User: The target is UPF0235 protein E3J93_05875 from Chloroflexota, paired with a 93-residue minibinder.

Target sequence: MNTGMVIEKIKIWVQVHPNARRNEVQGEKDGIWQLKIAAPPVRGRANQELINFLSDVLQVSKSNLAIEKGLSRRRKLIDIRGLAQEQVKARFNDIIRQQL

Starting binder: HLTKEEKIQRAFERLEEKRDEIRRLIRRALPDISEEELDRVEEKMVEAIKEQHRENEREIAEFETDEEYDELIDDMIDMFSDSPDFLREYFLQ

Here is the predicted structure of the unmutated complex.
Amino acid sequence: MNTGMVIEKIKIWVQVHPNARRNEVQGEKDGIWQLKIAAPPVRGRANQELINFLSDVLQVSKSNLAIEKGLSRRRKLIDIRGLAQEQVKARFNDIIRQQL
Amino acid sequence: HLTKEEKIQRAFERLEEKRDEIRRLIRRALPDISEEELDRVEEKMVEAIKEQHRENEREIAEFETDEEYDELIDDMIDMFSDSPDFLREYFLQ
């Protein structure tokens, strides 16, 4: 583990589908992860649930996650500290398998 | 050069131009909605979008074209009108 030298900092694009019955990772389309979020798109509730969901799926603290762009948009740019791109993809794919 | 406050006001003006579209999308999601209910849902949706504009001041401050305002507004309208259950639960109550 090479954590003592540099903390990984990456960005991913997500497309949020709010008002879902449950949180899901649906897959990746054109480099954008499609996520169902079980929260309404009002008063920051979907954004908070998105961060909660990503923290759980990616096994990182919420303080290592931020919405850099798209606070009021379905398409959002997410900053992630503590994981490499390959780790994020692997964890999303694991969740997709569990949902089937 | 518009101030942040003036850009928020511009966003409100662009939203007013969308009221007919908002009503059309509400009717599509809730085809049996009464005129009184439609008026209520429209007004609550407009207020929700205005609240989001106030919370998005930093993003809106970077806007230079009407298309940027319209894209943000259209995304929110679609997001709110995409679910009949959401409309009933949050705007008809």

What is the site like?

Model: It is mostly loops, with a nonpolar patch at target P40, P41 and V42, and positive charges at target R73 and R74, next to S72. All structures and binding effects here are computed predictions, not measurements.

User: Predict the outcome of A29K, M76Q and F86L on complex formation.

Model: Complex formation is predicted to be disfavoured, so the start remains the working design. Binder F86 covers target N19, P40, P41 and V42, while the smaller leucine reaches only P41. Binder Q76 rests against target S72, binder Q52 loses its hydrogen bond to that serine, and position 29 makes no lasting contact. Reduced coverage may be responsible, but no mutation is isolated.

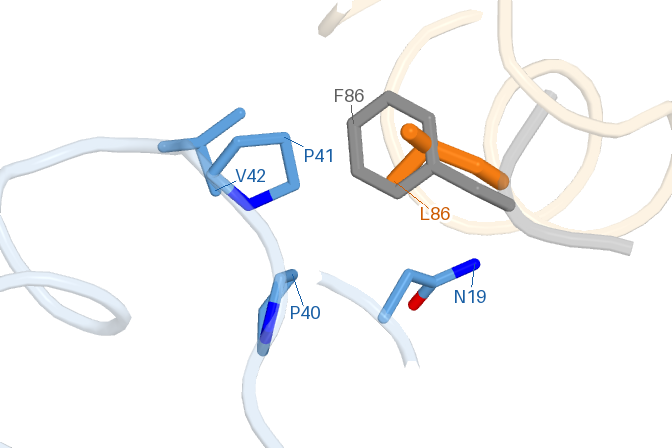
F86L beside target N19, P40, P41 and V42, with the old side chain gray, the new one orange and target residues blue. In every panel, a dashed line is a polar contact in that particular model; the text goes by what most predictions agree on, which may be fewer bonds.

User: How does binding shift, if at all, with L72I, M79Q and F80M?

Model: Predicted binding shifts upward, and this becomes the working design. Binder Q79 keeps methionine's contacts with target P18, P41 and R74, and its amide adds a hydrogen bond to the target S72 backbone. Binder I72 reaches target S72 as well as R73, while M80 only grazes the P41 and V42 that phenylalanine covered. Binder N56 gains contact with target L71, and binder E59 trades its R73 salt bridge for bonds to the target's L71 and S72 backbone, though binder Q52 loses its S72 bond. The backbone bonds may explain the combined gain.

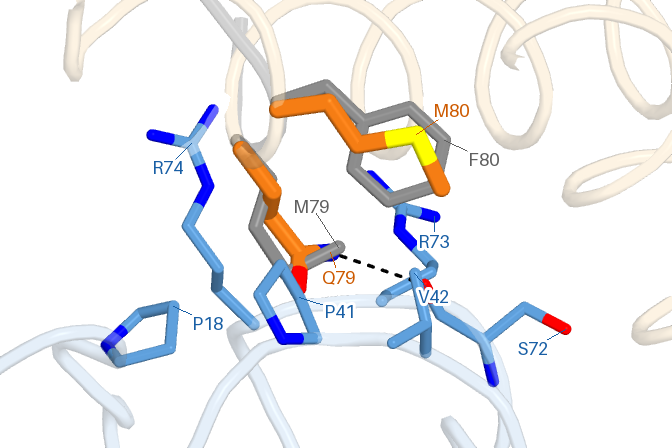
M79Q and F80M beside target P18, P41, V42 and S72 to R74.

User: Identify the impact of D75W on binding strength.

Model: Predicted binding strength decreases sharply, and the mutation is dropped. Binder D75 lies against target R73 and R74, forming a salt bridge with R74 and a hydrogen bond to its backbone. With tryptophan, no reliable binding arrangement emerges, suggesting this spot needs a small acid.

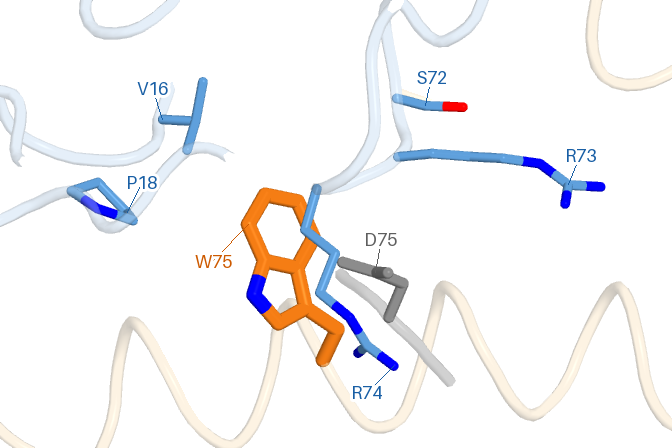
D75W beside target V16, P18 and S72 to R74.

User: Real talk, is E21V good or bad news for binding?

Model: Good news: predicted binding rises, and V21 joins the working design. Neither residue at this helix 1 position steadily touches the target, so contacts don't explain the gain.

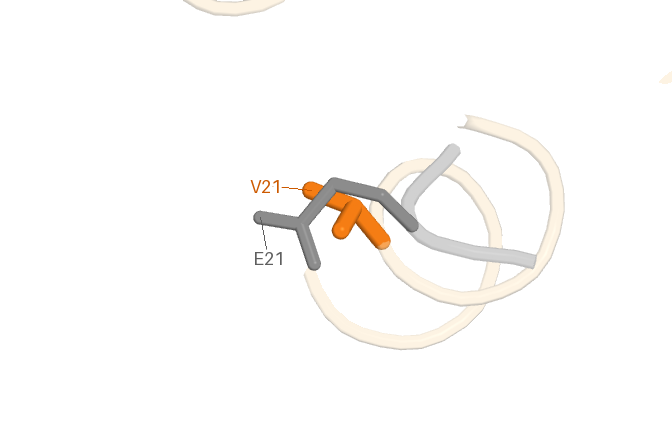
E21V, with no target residue close enough to draw.

User: Say whether adding A29Q, Q52M and N56D hurts or helps.

Model: It hurts predicted binding greatly, so the variant is discarded. In a binder loop, D56 keeps asparagine's contacts with target L71 and S72 and adds a bond to the S72 backbone. Binder M52 settles against that serine, and Q29 stays uninvolved. However, binder E59 loses its L71 packing and its bonds to the target backbone, perhaps because a second acid nearby displaces it.

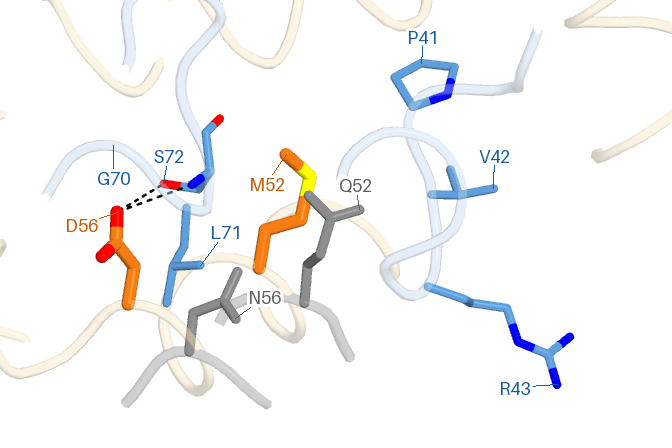
N56D and Q52M beside target P41 to R43 and G70 to S72.

User: Predict how N56H, D75Q and F86S affect complex formation.

Model: It is predicted to be strongly disfavoured, with no dependable placement, and the working design stands. Glutamine lacks D75's charge for target R74, serine lacks F86's ring for the nonpolar patch, and histidine replaces a hydrogen-bond partner of target S72. Any of these could contribute.

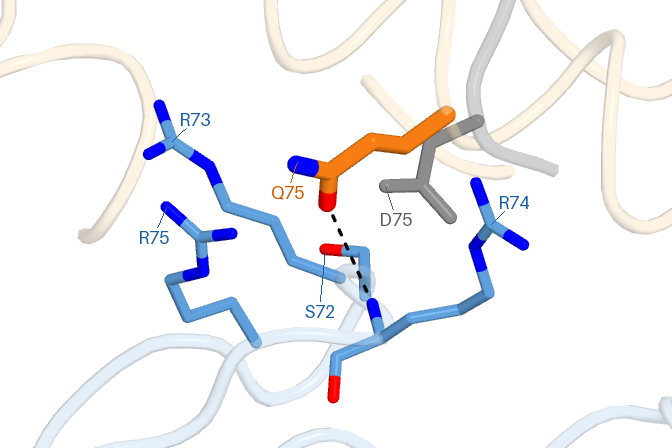
D75Q beside target S72, R73, R74 and R75.

User: Can you tell me how binding shifts with N56S, D75W and D78W?

Model: It shifts far downward in the prediction, with no settled complex, so nothing is kept. Binder D75 and D78 both pair with target R74, which neutral tryptophans cannot do through salt bridges. D75W is already damaging alone, leaving the other mutations' costs unclear.

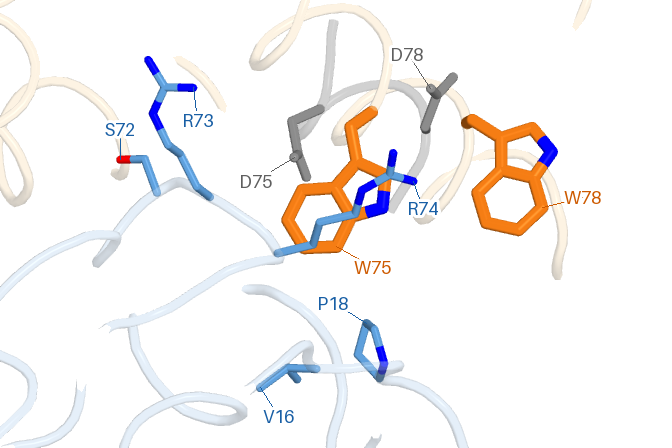
D75W and D78W beside target V16, P18 and S72 to R74.

User: Identify the impact of Q79W, F86M and Y90F.

Model: Computed binding strength decreases steeply, no trustworthy complex forms, and the variant is dropped. Tryptophan may crowd Q79's place by target P18, P41 and R74. Methionine removes F86's ring from the nonpolar patch, and phenylalanine lacks the hydroxyl of Y90, which here hydrogen-bonds to target R45.

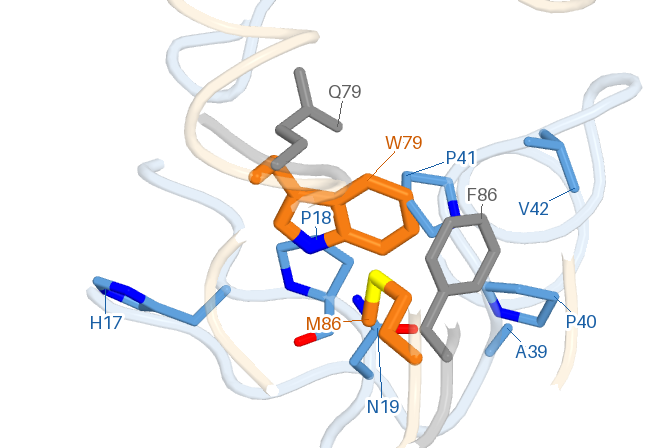
Q79W and F86M laid onto the earlier design's pose, beside target H17 to N19 and A39 to V42.

User: Real talk, what kind of news is T3S?

Model: Neutral news: predicted binding is about the same, and T3 stays. This binder loop position has no lasting target contact with either residue.

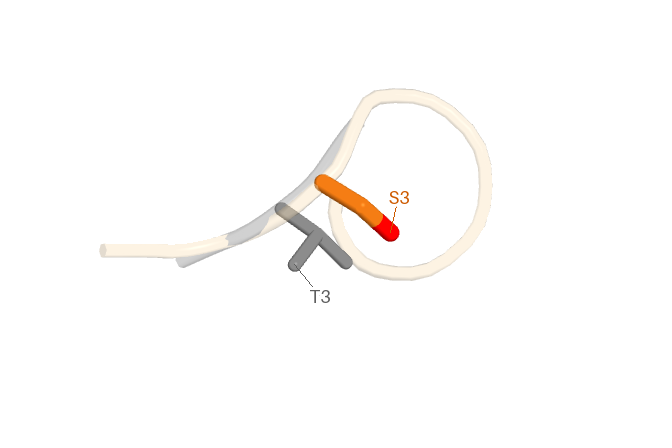
T3S, with no target residue close enough to draw.

User: Say whether Q52R, E55D and Q79M hurt or help.

Model: Together they hurt predicted binding badly, leaving the placement uncertain, and are set aside. Binder Q52 and E55 only brush target R43, but an arginine at 52 might repel it. Methionine also gives up Q79's side-chain hydrogen bonding, although the starting binder is modelled in contact with M79 present.

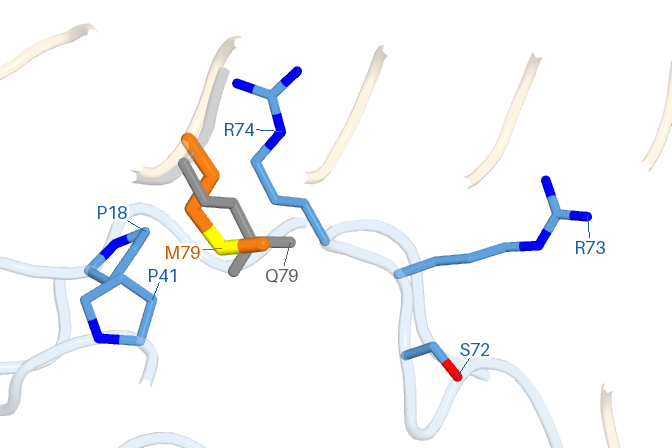
Q79M beside target P18, P41 and S72 to R74.

User: Predict the outcome of Q52Y, D75W and Q79D.

Model: Complex formation is predicted to be heavily disfavoured, with no reliable arrangement, so the working design holds. D75W alone could account for that. Aspartate at binder 79 also cannot donate glutamine's hydrogen bond to the target S72 backbone, and tyrosine's effect is unresolved.

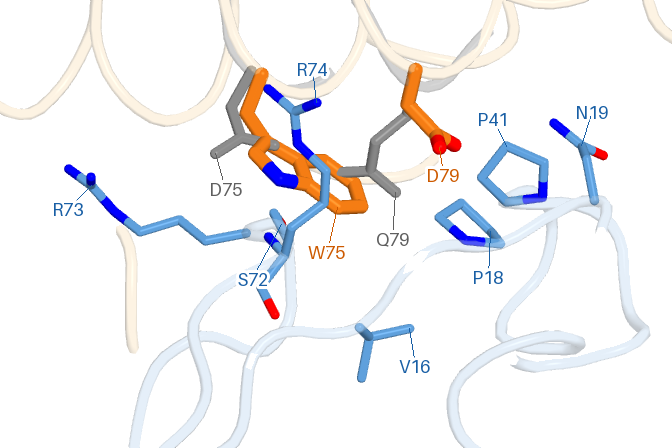
Q79D and D75W laid onto the earlier design's pose, beside target P18, N19, P41 and S72 to R74.

User: How does binding shift, if at all, with N56W?

Model: Modelled binding shifts far downward, so N56 stays. Asparagine touches target L71 and hydrogen-bonds to S72, whereas tryptophan merely leans on S72. Binder Q52, E55 and E59 gain hydrogen bonds, but E59 loses its L71 packing and an S72 bond, and binder E71 loses its salt bridge to target R73. The bulky ring probably disturbs a close polar fit.

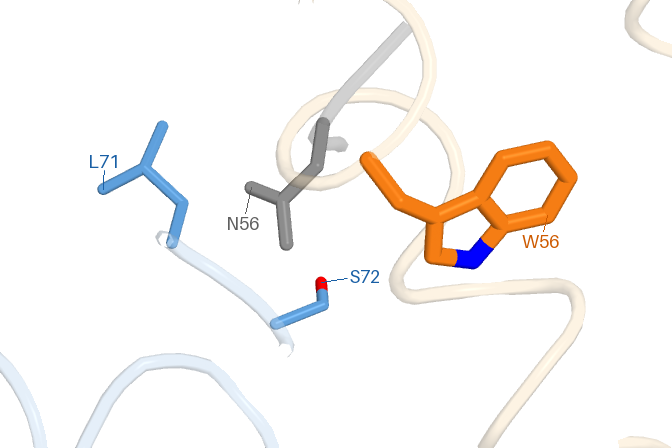
N56W beside target L71 and S72.

User: Identify the impact of I22M on binding strength.

Model: Predicted strength is essentially unaffected, and I22 remains. Neither side chain engages the target from this helix 1 position.

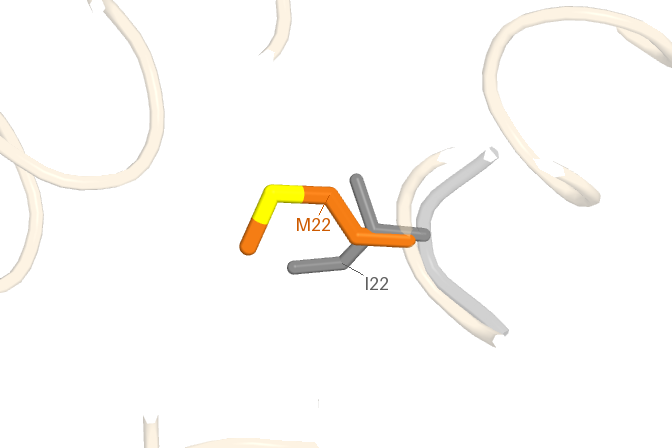
I22M, with no target residue close enough to draw.

User: Real talk, are E55Q, D78W and Y90Q good or bad news?

Model: Bad news: predicted binding suffers greatly, no clear complex emerges, and none is kept. Binder E55 only skims the target, so losing D78's salt bridge to target R74 and Y90's ring against target P40 seem likelier causes, though neither is isolated.

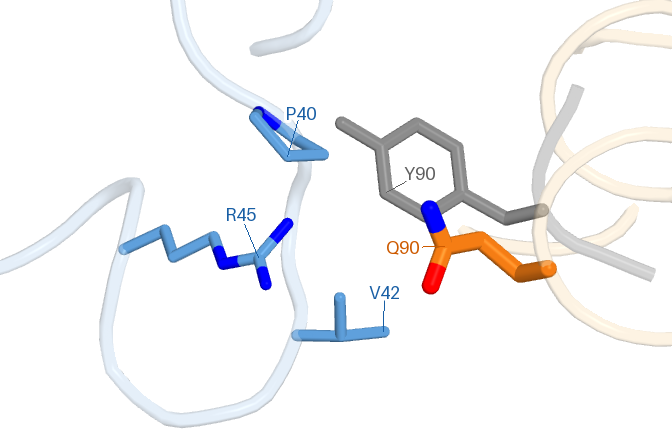
Y90Q beside target P40, V42 and R45.

User: Say whether E55D, F63V and S81V hurt or help.

Model: They help predicted binding, and all enter the working design. Binder D55 gives up glutamate's faint contact with target R43 and G44. Positions 63, in a loop, and 81, in helix 4, have no stable contact before or after, and binder I72 leaves target S72. The contacts don't account for this gain.

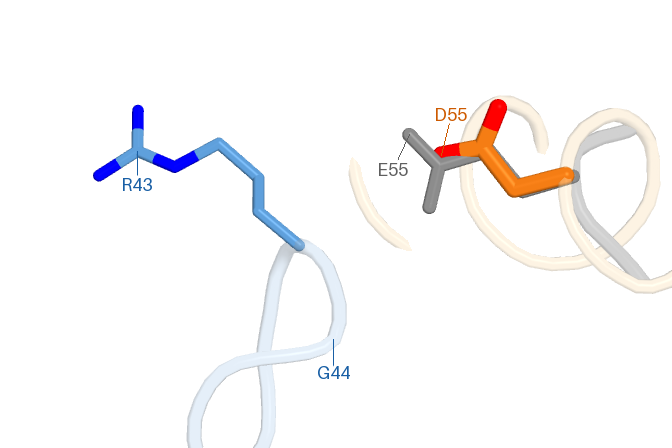
E55D beside target R43 and G44.

User: Predict the outcome of E51S, E71R and M76Q.

Model: Complex formation is predicted to be strongly disfavoured, and the variant is dropped. E71R replaces a salt bridge to target R73 with a nearby positive charge, a plausible source of repulsion. Binder S51 loses a light touch on target R43, Q76 meets target S72 as methionine does, and binder Q79's backbone loses its bond to target N19.

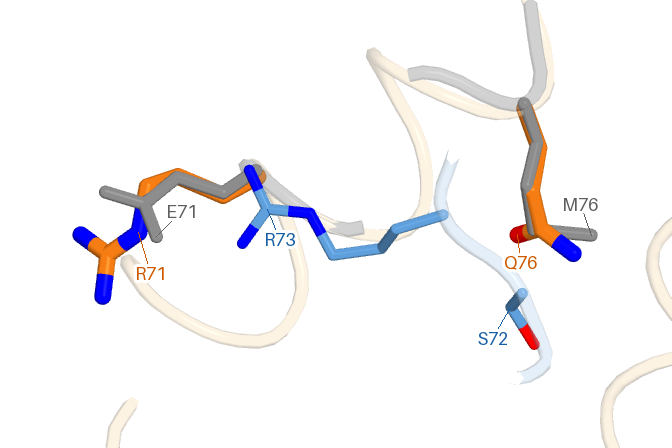
E71R and M76Q beside target S72 and R73.

User: Which design is best overall?

Model: The working design, carrying E21V, E55D, F63V, L72I, M79Q, F80M and S81V, is predicted to bind far better than the start, with a confidently modelled interface.

Final binder: HLTKEEKIQRAFERLEEKRDVIRRLIRRALPDISEEELDRVEEKMVEAIKEQHRDNEREIAEVETDEEYDEIIDDMIDQMVDSPDFLREYFLQ

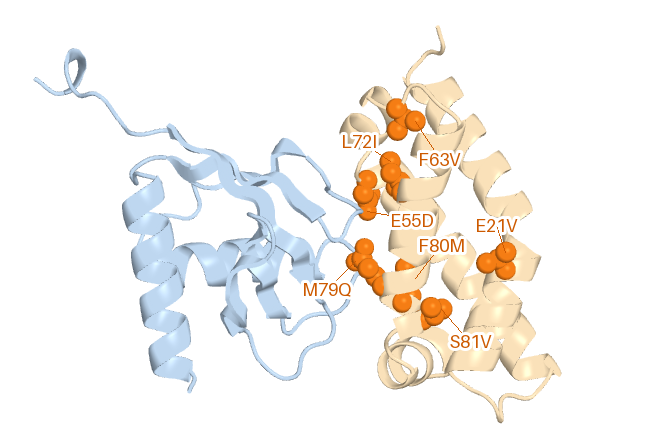
The whole final complex, with the target pale blue, the binder pale orange and side chains that differ from the start as orange spheres.

User: What does this target want from a binder?

Model: The predictions favour acids along binder helix 4: D75, D78 and D82 for target R74, and E71 for target R73. They also favour polar side chains at binder N56, E59 and Q79 that hydrogen-bond around target L71 and S72, and aromatic F86 and Y90 over the nonpolar patch. Single mutations support D75 and N56 most directly, while the rest depends on combined variants or modelled contacts.

They argue against tryptophan at binder 56 or 75 and, less certainly, against positive charges facing the target's arginines or the loss of the rings at binder 86 and 90.